Designing a minibinder against fungal prefoldin subunit 1

The target is prefoldin subunit 1 from fungi: MSMNNEALQKVFQEISQKKAFAEQQLVIVRQQKVARTREGRMLQLTASEVSSLPSDTKVYEGVGKMFVCTPIPDVQNRLKAESEALTKEMANLEKKEDYLEKTYTNSKNSLEQVLKGAS

The starting binder has 65 residues: PALEAEIAADASDDEVEAAAVEALRRYGGYGADALADEPDGSPYYYIVYKDGNTLHFLFRFRRPR

A model of the two together, with the target as the first chain:
């Protein structure tokens, strides 16, 4: 096998860039998971308080720059739908995190092998 | 804690809606969450109800644009 210093340096750079990208994406995904977890807690607290209201309570939802009087059952259905969408988003974030962690580990191991082969 | 505002106990729907808008203008969208200031301008979504002389604001999660 013949590989000059320029070819070796290019391979090292490409793997290093892949590792660095995975690291950067992991920070973003983990921040998104924290944010979605907080939103889930707030959504659940909101749903709980709405469920404790007397059935004749008028509730107003913010829509754009205004509020609109909305029946409690419609609010409850919307909160449930949003909770389900949030659960799905969290599952997707966990899959993305797992993929990125594997990419990071594989890139790290590949860099170590390139360094051993060069020395 | 939850955002609250004063309101007349017999306030009409229009009066409640106007008071809710004014209360949110004062808070600038900073009400319930450390993520309230996201730079992409995503709207926050609030639920308001009246209990006697108090408007209670419940904060819904911010929707991705």
């Amino acid at each position: 096998m013949s590989m000059n210093n320029e070819a070796l340096q290019k391979v090292f750079q490409e793997i290093s860039q892949k590792k660095a990208f995975a690291e950067q994406q992991l920070v973003i995904v983990r921040q998104q998971k924290v944010a979605r977890t907080r939103e889930g807690r707030m959504l659940q607290l909101t749903a709980s308080e709405v469920s404790s209201l007397p059935s004749d309570t008028k509730v107003y939802e913010g829509v754009g720059k205004m509020f609109v009087c909305t029946p409690i059952p419609d609010v409850q259905n919307r909160l449930k739908a949003e909770s389900e969408a949030l659960t799905k988003e969290m599952a997707n974030l966990e899959k993305k995190e797992d993929y990125l962690e594997k990419t990071y580990t594989n890139s790290k191991n590949s860099l170590e092998q390139v360094l051993k082969g060069a020395s | 804690p939850a955002l609250e505002a004063e309101i007349a106990a017999d306030a009409s729907d229009d009066e409640v809606e106007a008071a809710a808008v004014e209360a949110l203008r004062r808070y600038g969208g900073y009400g319930a969450d450390a993520l309230a200031d996201e730079p992409d301008g995503s709207p926050y979504y609030y639920i308001v109800y009246k209990d006697g002389n108090t408007l209670h604001f419940l904060f819904r999660f911010r929707r991705p644009r």

The site combines the target's strands, around Y60 and F67, with its helices, which present M42, L43, T46 and L79 among charged side chains. The binder's first helix lies against target Y60 and F67, its second strand pairs with the target's backbone, and its third strand and tail reach the helices. All structures and outcomes here are computed, with no experimental confirmation. Each trial changes the current lead, the best binder so far.

Trial 1. How would Y to E at position 45, with R to Y at position 60, change the interaction with the target?

Result: It is predicted to strengthen it. Binder R60 forms salt bridges with target E61 and E82 but sits near the positive R78. Tyrosine instead rests against target L43, L79 and E82, a partly hydrophobic patch that may suit a ring better than a charge. Position 45 loses its hydrogen bond to target E61 and only grazes G62. Neither substitution can be credited alone, and both enter the current lead.

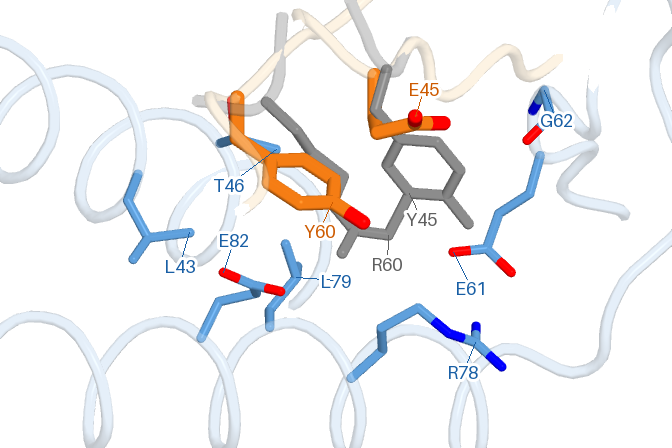
Binder R60Y and Y45E near target L43, E61, G62, L79 and E82, with old side chains gray, new ones orange and target residues blue. Here and below, any dashes link polar atoms that lie close in one sampled model; the text goes by what most predictions agree on, which may be fewer bonds.

Trial 2. Does F to L at position 59, with R to W at position 63, weaken or strengthen the association?

Result: In the prediction it does neither. Leucine keeps the contact with target M42 and the backbone hydrogen bond to T46. In the binder's tail, tryptophan trades a salt bridge with target E89 for packing against R36, A85, L86 and E89. Gains and losses may cancel, and the lead stands.

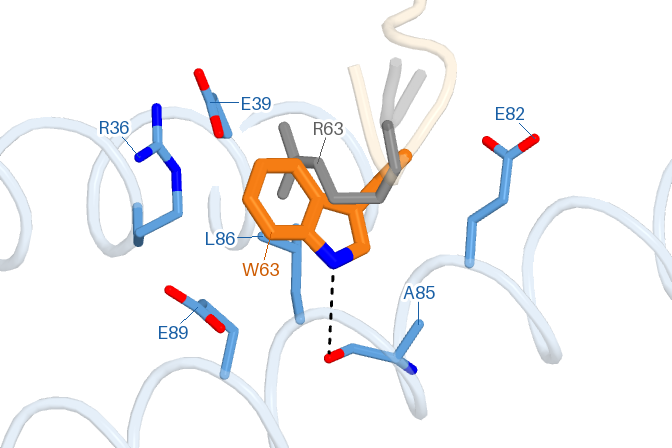
Binder R63W beside target R36, A85, L86 and E89.

Trial 3. Is the variant with A to I at position 20 and R to Y at position 63 worth pursuing?

Result: Yes, it is predicted to bind better. On the binder's first helix, alanine touches only target F67, while the larger isoleucine also reaches Y60. Tyrosine lies against target R36, A85, L86 and E89, removing a positive charge from beside R36. Binder K50 also gains a backbone hydrogen bond with target K58. Tryptophan makes similar contacts at 63 without a net gain, so position 20 may matter more, though neither change is isolated. Both are carried forward.

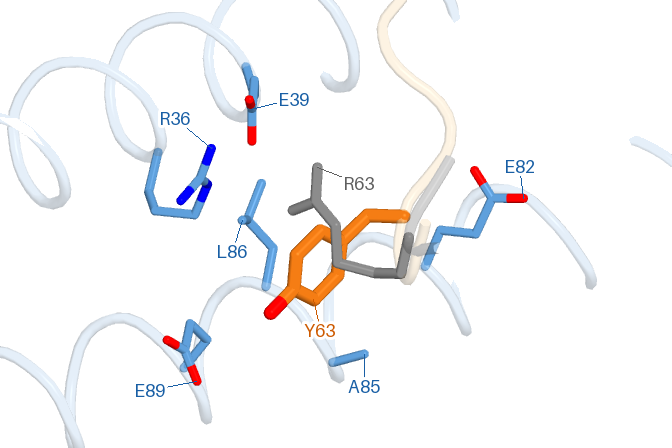
Binder R63Y beside target R36, A85, L86 and E89.

Trial 4. How would I to T at position 47, with Y to R at position 63, change the interaction?

Result: It is expected to weaken it. Isoleucine on the binder's second strand packs against target L79, whereas the smaller, polar threonine only brushes its surroundings. Arginine forms salt bridges with target E82 and E89 but loses the ring's contacts with R36 and L86. The new charge pairs apparently do not repay the lost packing, and the lead is retained.

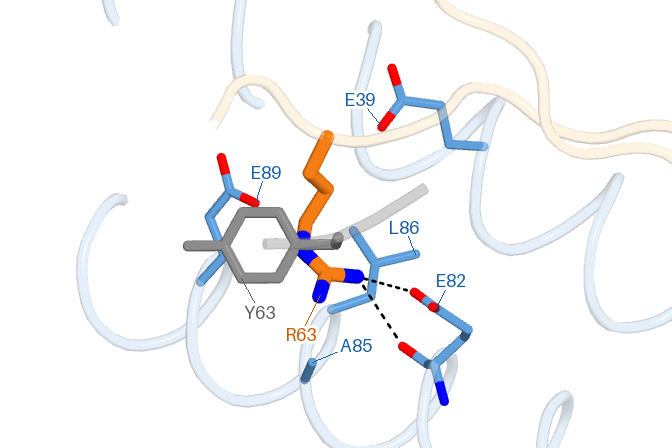
Binder Y63R near target E82, A85 and E89, with the old binder laid onto the new pose.

Trial 5. Does L to Q at position 35, with Y to D at position 49, weaken or strengthen the association?

Result: It weakens the predicted association sharply, and the binder has no reliable placement. In the lead, L35 hardly meets target K65, while Y49 hydrogen-bonds to target E49 and covers L53 and T57. Aspartate would remove the ring and bring a negative charge near target E49. That is the likelier cause, although glutamine could also disturb the binder's fold. Neither is kept.

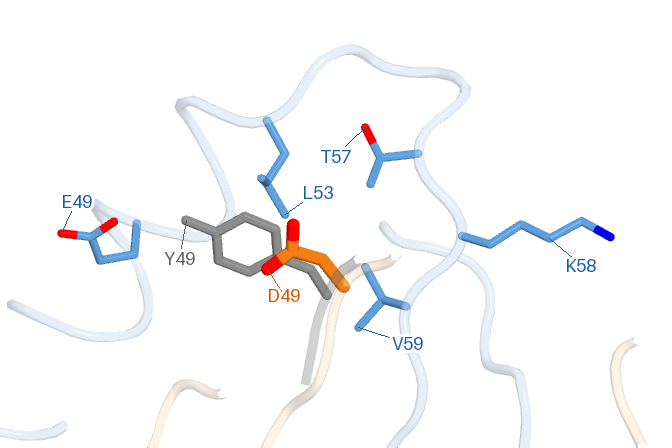
Binder Y49D with target E49, L53 and T57.

Trial 6. Is F to Y at position 61 worth pursuing?

Result: Not for binding, which is predicted to be about unchanged. Phenylalanine in the binder's tail touches target E39 and M42, and tyrosine keeps only E39. The added hydroxyl finds no hydrogen-bond partner on the target, so it seems to offer little. F61 stays.

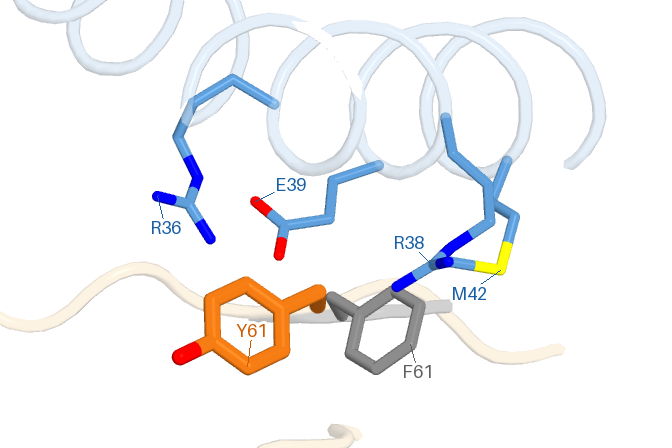
Binder F61Y beside target E39 and M42.

Trial 7. How would I to L at position 20, with Y to F at position 63, change the interaction?

Result: It is predicted to weaken it greatly, leaving no trustworthy model of the complex. Leucine alters the shape of the side chain facing target Y60 and F67. Phenylalanine removes the hydroxyl from the ring lying against target R36, A85, L86 and E89. Both look conservative, and this trial cannot separate them. The lead is unchanged.

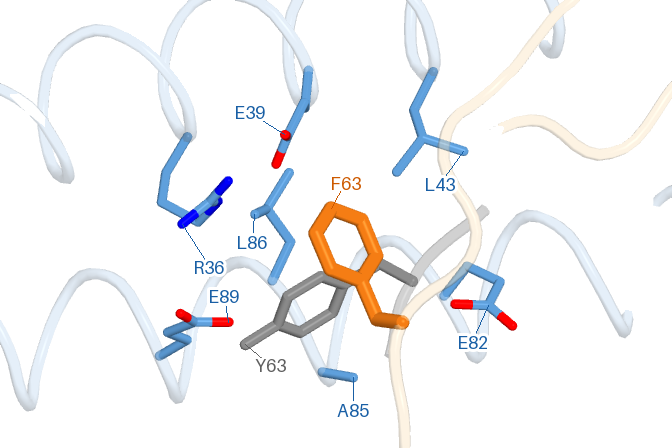
Binder Y63F with target R36, A85, L86 and E89.

Trial 8. Does V to W at position 16, with Y to I at position 46, weaken or strengthen the association?

Result: The modelled association is far weaker, with no dependable docking arrangement. In the lead, V16 touches target Y60 and Y46 lies against target F67. Tryptophan may be too bulky for the first spot, and isoleucine removes an aromatic partner from the second. Either could be responsible, and both are dropped.

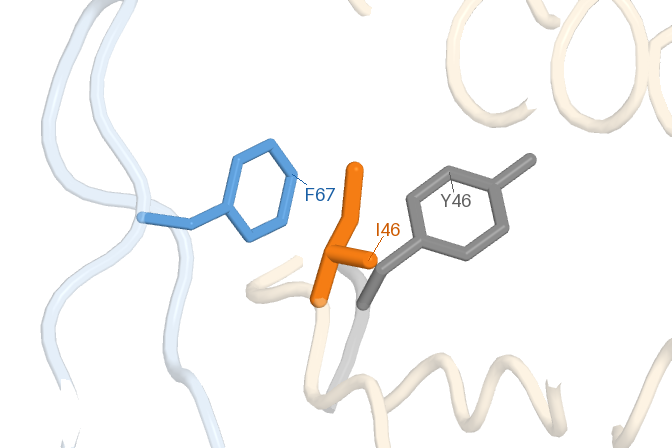
Binder Y46I beside target F67.

Trial 9. Is the variant with Y to H at position 46 and I to Y at position 47 worth pursuing?

Result: No, it is predicted to bind worse. Histidine still touches target F67 and makes a backbone hydrogen bond with G62. Tyrosine keeps target L79, adds V75 and hydrogen-bonds to E61. However, binder E17 loses its hold on target Y60, V68 and C69. These local gains may come at the price of shifting the binder's helix, and the lead stays.

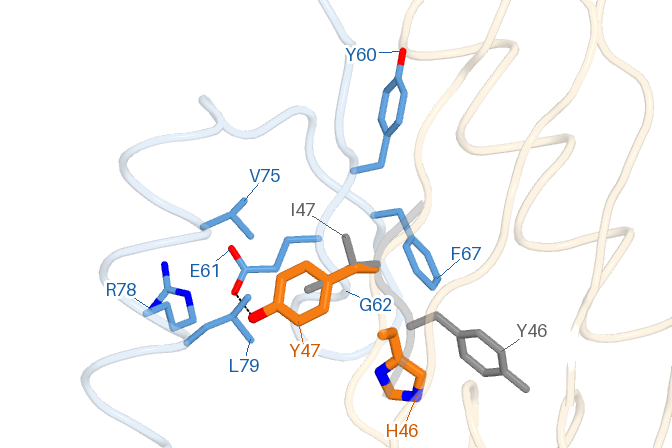
Binder I47Y and Y46H near target E61, G62, F67, V75 and L79.

Trial 10. How would G to K at position 29 change the interaction?

Result: It likely would not change predicted binding. Neither residue at this position in the binder's first helix makes lasting contact with the target, which probably explains the indifference. Glycine remains.

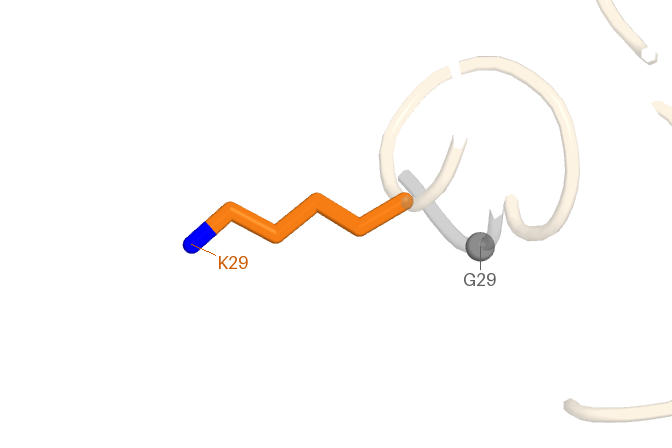
Binder G29K, with no target residue close enough to be drawn.

Trial 11. Does E to I at position 17 weaken or strengthen the association?

Result: It does neither, by the prediction. Glutamate lies against target Y60, F67 and V68 and hydrogen-bonds to the backbone of C69. Isoleucine keeps only the aromatic contacts. A more hydrophobic surface against those rings may offset the lost bond. The lead keeps E17.

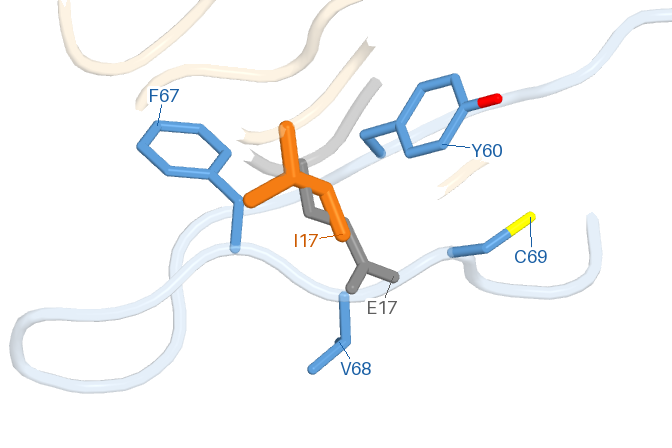
Binder E17I with target Y60, F67, V68 and C69.

Trial 12. Is D to N at position 13 worth pursuing?

Result: Not for binding, which is computed to stay about level. Asparagine gives up the salt bridge with target K58 but preserves the hydrogen bond to Y60 and the packing against Y60 and C69. The charge pair therefore seems dispensable. D13 stays.

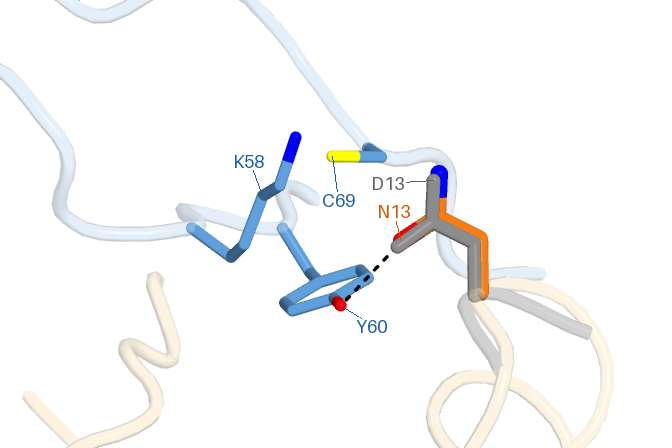
Binder D13N beside target K58, Y60 and C69.

Trial 13. How would I to L at position 20, on its own, change the interaction?

Result: It is predicted to weaken it severely, and no credible bound position emerges. This substitution alone is enough to account for trial 7, leaving the effect of phenylalanine at 63 unknown. Alanine and isoleucine both fit against target F67, so hydrophobicity is an unlikely explanation. Leucine branches farther from the backbone and may fit poorly beside target Y60 and F67. I20 stays.

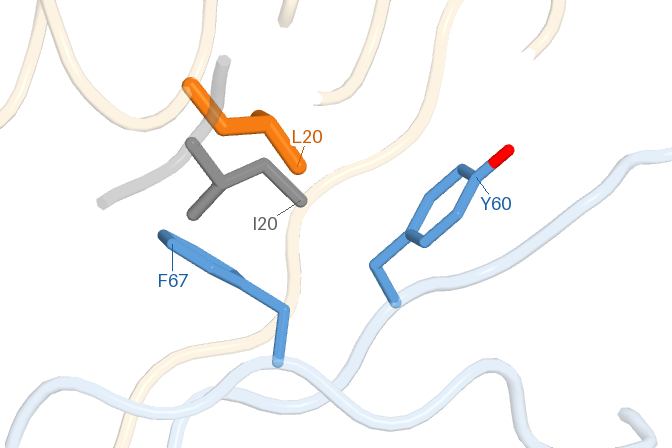
Binder I20L with target Y60 and F67.

Trial 14. Does E to L at position 17, with Y to R at position 60, weaken or strengthen the association?

Result: It weakens predicted binding by a wide margin. Leucine keeps the contacts with target Y60 and F67, much as isoleucine does in trial 11. Arginine abandons the tyrosine's packing against target L43, T46 and L79 and merely skims M42 and T46. The hydrogen bonds from the backbones of binder K50 and F59 also disappear. Position 60 is the stronger suspect, though it is not isolated here. Both are discarded.

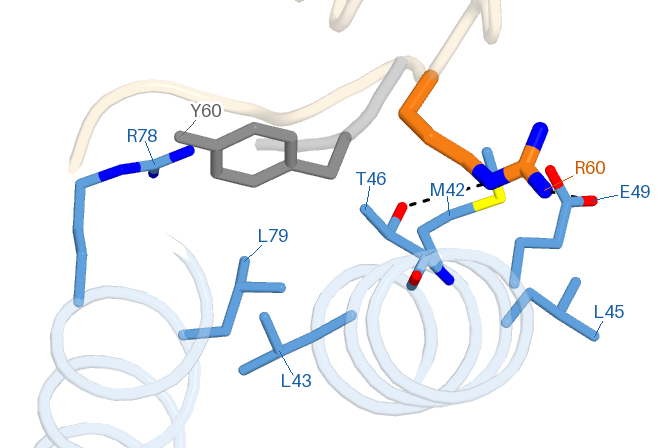
Binder Y60R near target M42, L43, T46 and L79.

Trial 15. Is Y to V at position 60 worth pursuing?

Result: No, it is expected to bind worse. Valine touches target T46 but no longer reaches L43 or L79. Together with the arginine variants, this suggests that the spot needs a side chain that is both large and largely nonpolar. The lead keeps its tyrosine.

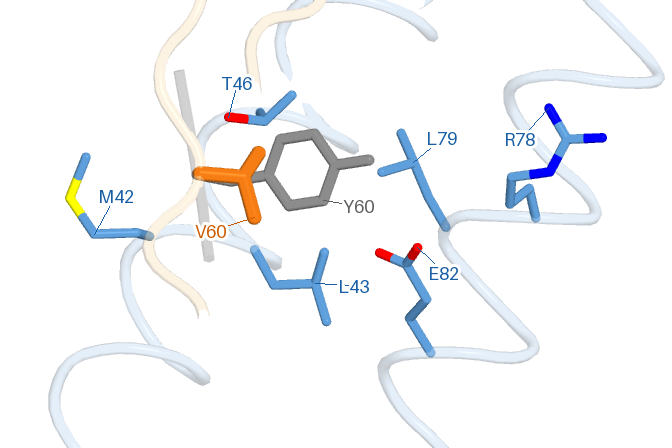
Binder Y60V with target L43, T46 and L79.

Trial 16. How would F to P at position 59 change the interaction?

Result: It is predicted to strengthen it. Proline, at the end of the binder's third strand, keeps the contact with target M42 and the backbone hydrogen bond to T46. The tail beyond it rearranges: binder Y60 gains target R78, F61 takes over L43 from it, and Y63 exchanges packing on E89 for a hydrogen bond to E39. Leucine preserves the same local contacts without a net gain in trial 2, so proline may help by restricting the backbone and positioning the tail. It joins the lead.

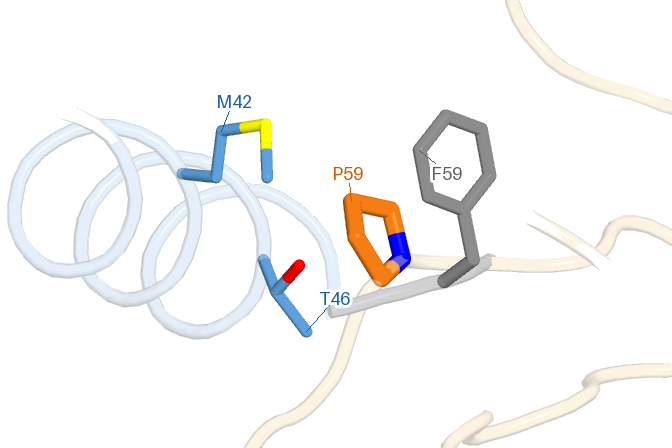
Binder F59P beside target M42 and T46.

The best design overall carries A to I at position 20, Y to E at 45, F to P at 59, R to Y at 60 and R to Y at 63. Its interface is modelled with confidence, and it is predicted to bind far better than the start.

Its sequence is: PALEAEIAADASDDEVEAAIVEALRRYGGYGADALADEPDGSPYEYIVYKDGNTLHFLPYFRYPR

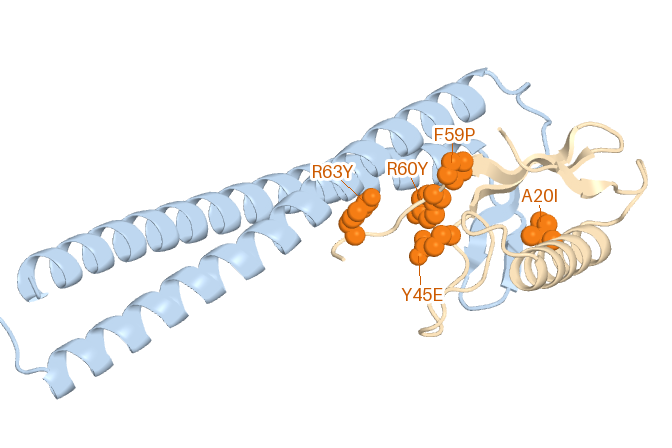
The whole final complex, with the target pale blue, the binder pale orange and side chains that differ from the start as orange spheres.

Against target Y60 and F67, the predictions favor a closely fitted hydrophobic surface, with isoleucine at binder position 20 supported by V16 and Y46. Along the binder's second strand, they favor backbone pairing through V48 and K50, with I47 against target L79 and Y49 beside target E49 and L53. Against the target's helices, they favor proline at binder position 59 followed by aromatic rings at 60, 61 and 63. Binder positions 13, 17, 29 and 61 tolerate the single substitutions tried.

The clearest things to avoid are leucine at binder position 20 and a small side chain at 60. Arginine at 60 or 63, aspartate at 49, tryptophan at 16 and the replacements tried at 46 and 47 also look unfavorable, though that evidence comes from paired substitutions. Overall, the predictions reward well-shaped packing on this target more than added salt bridges.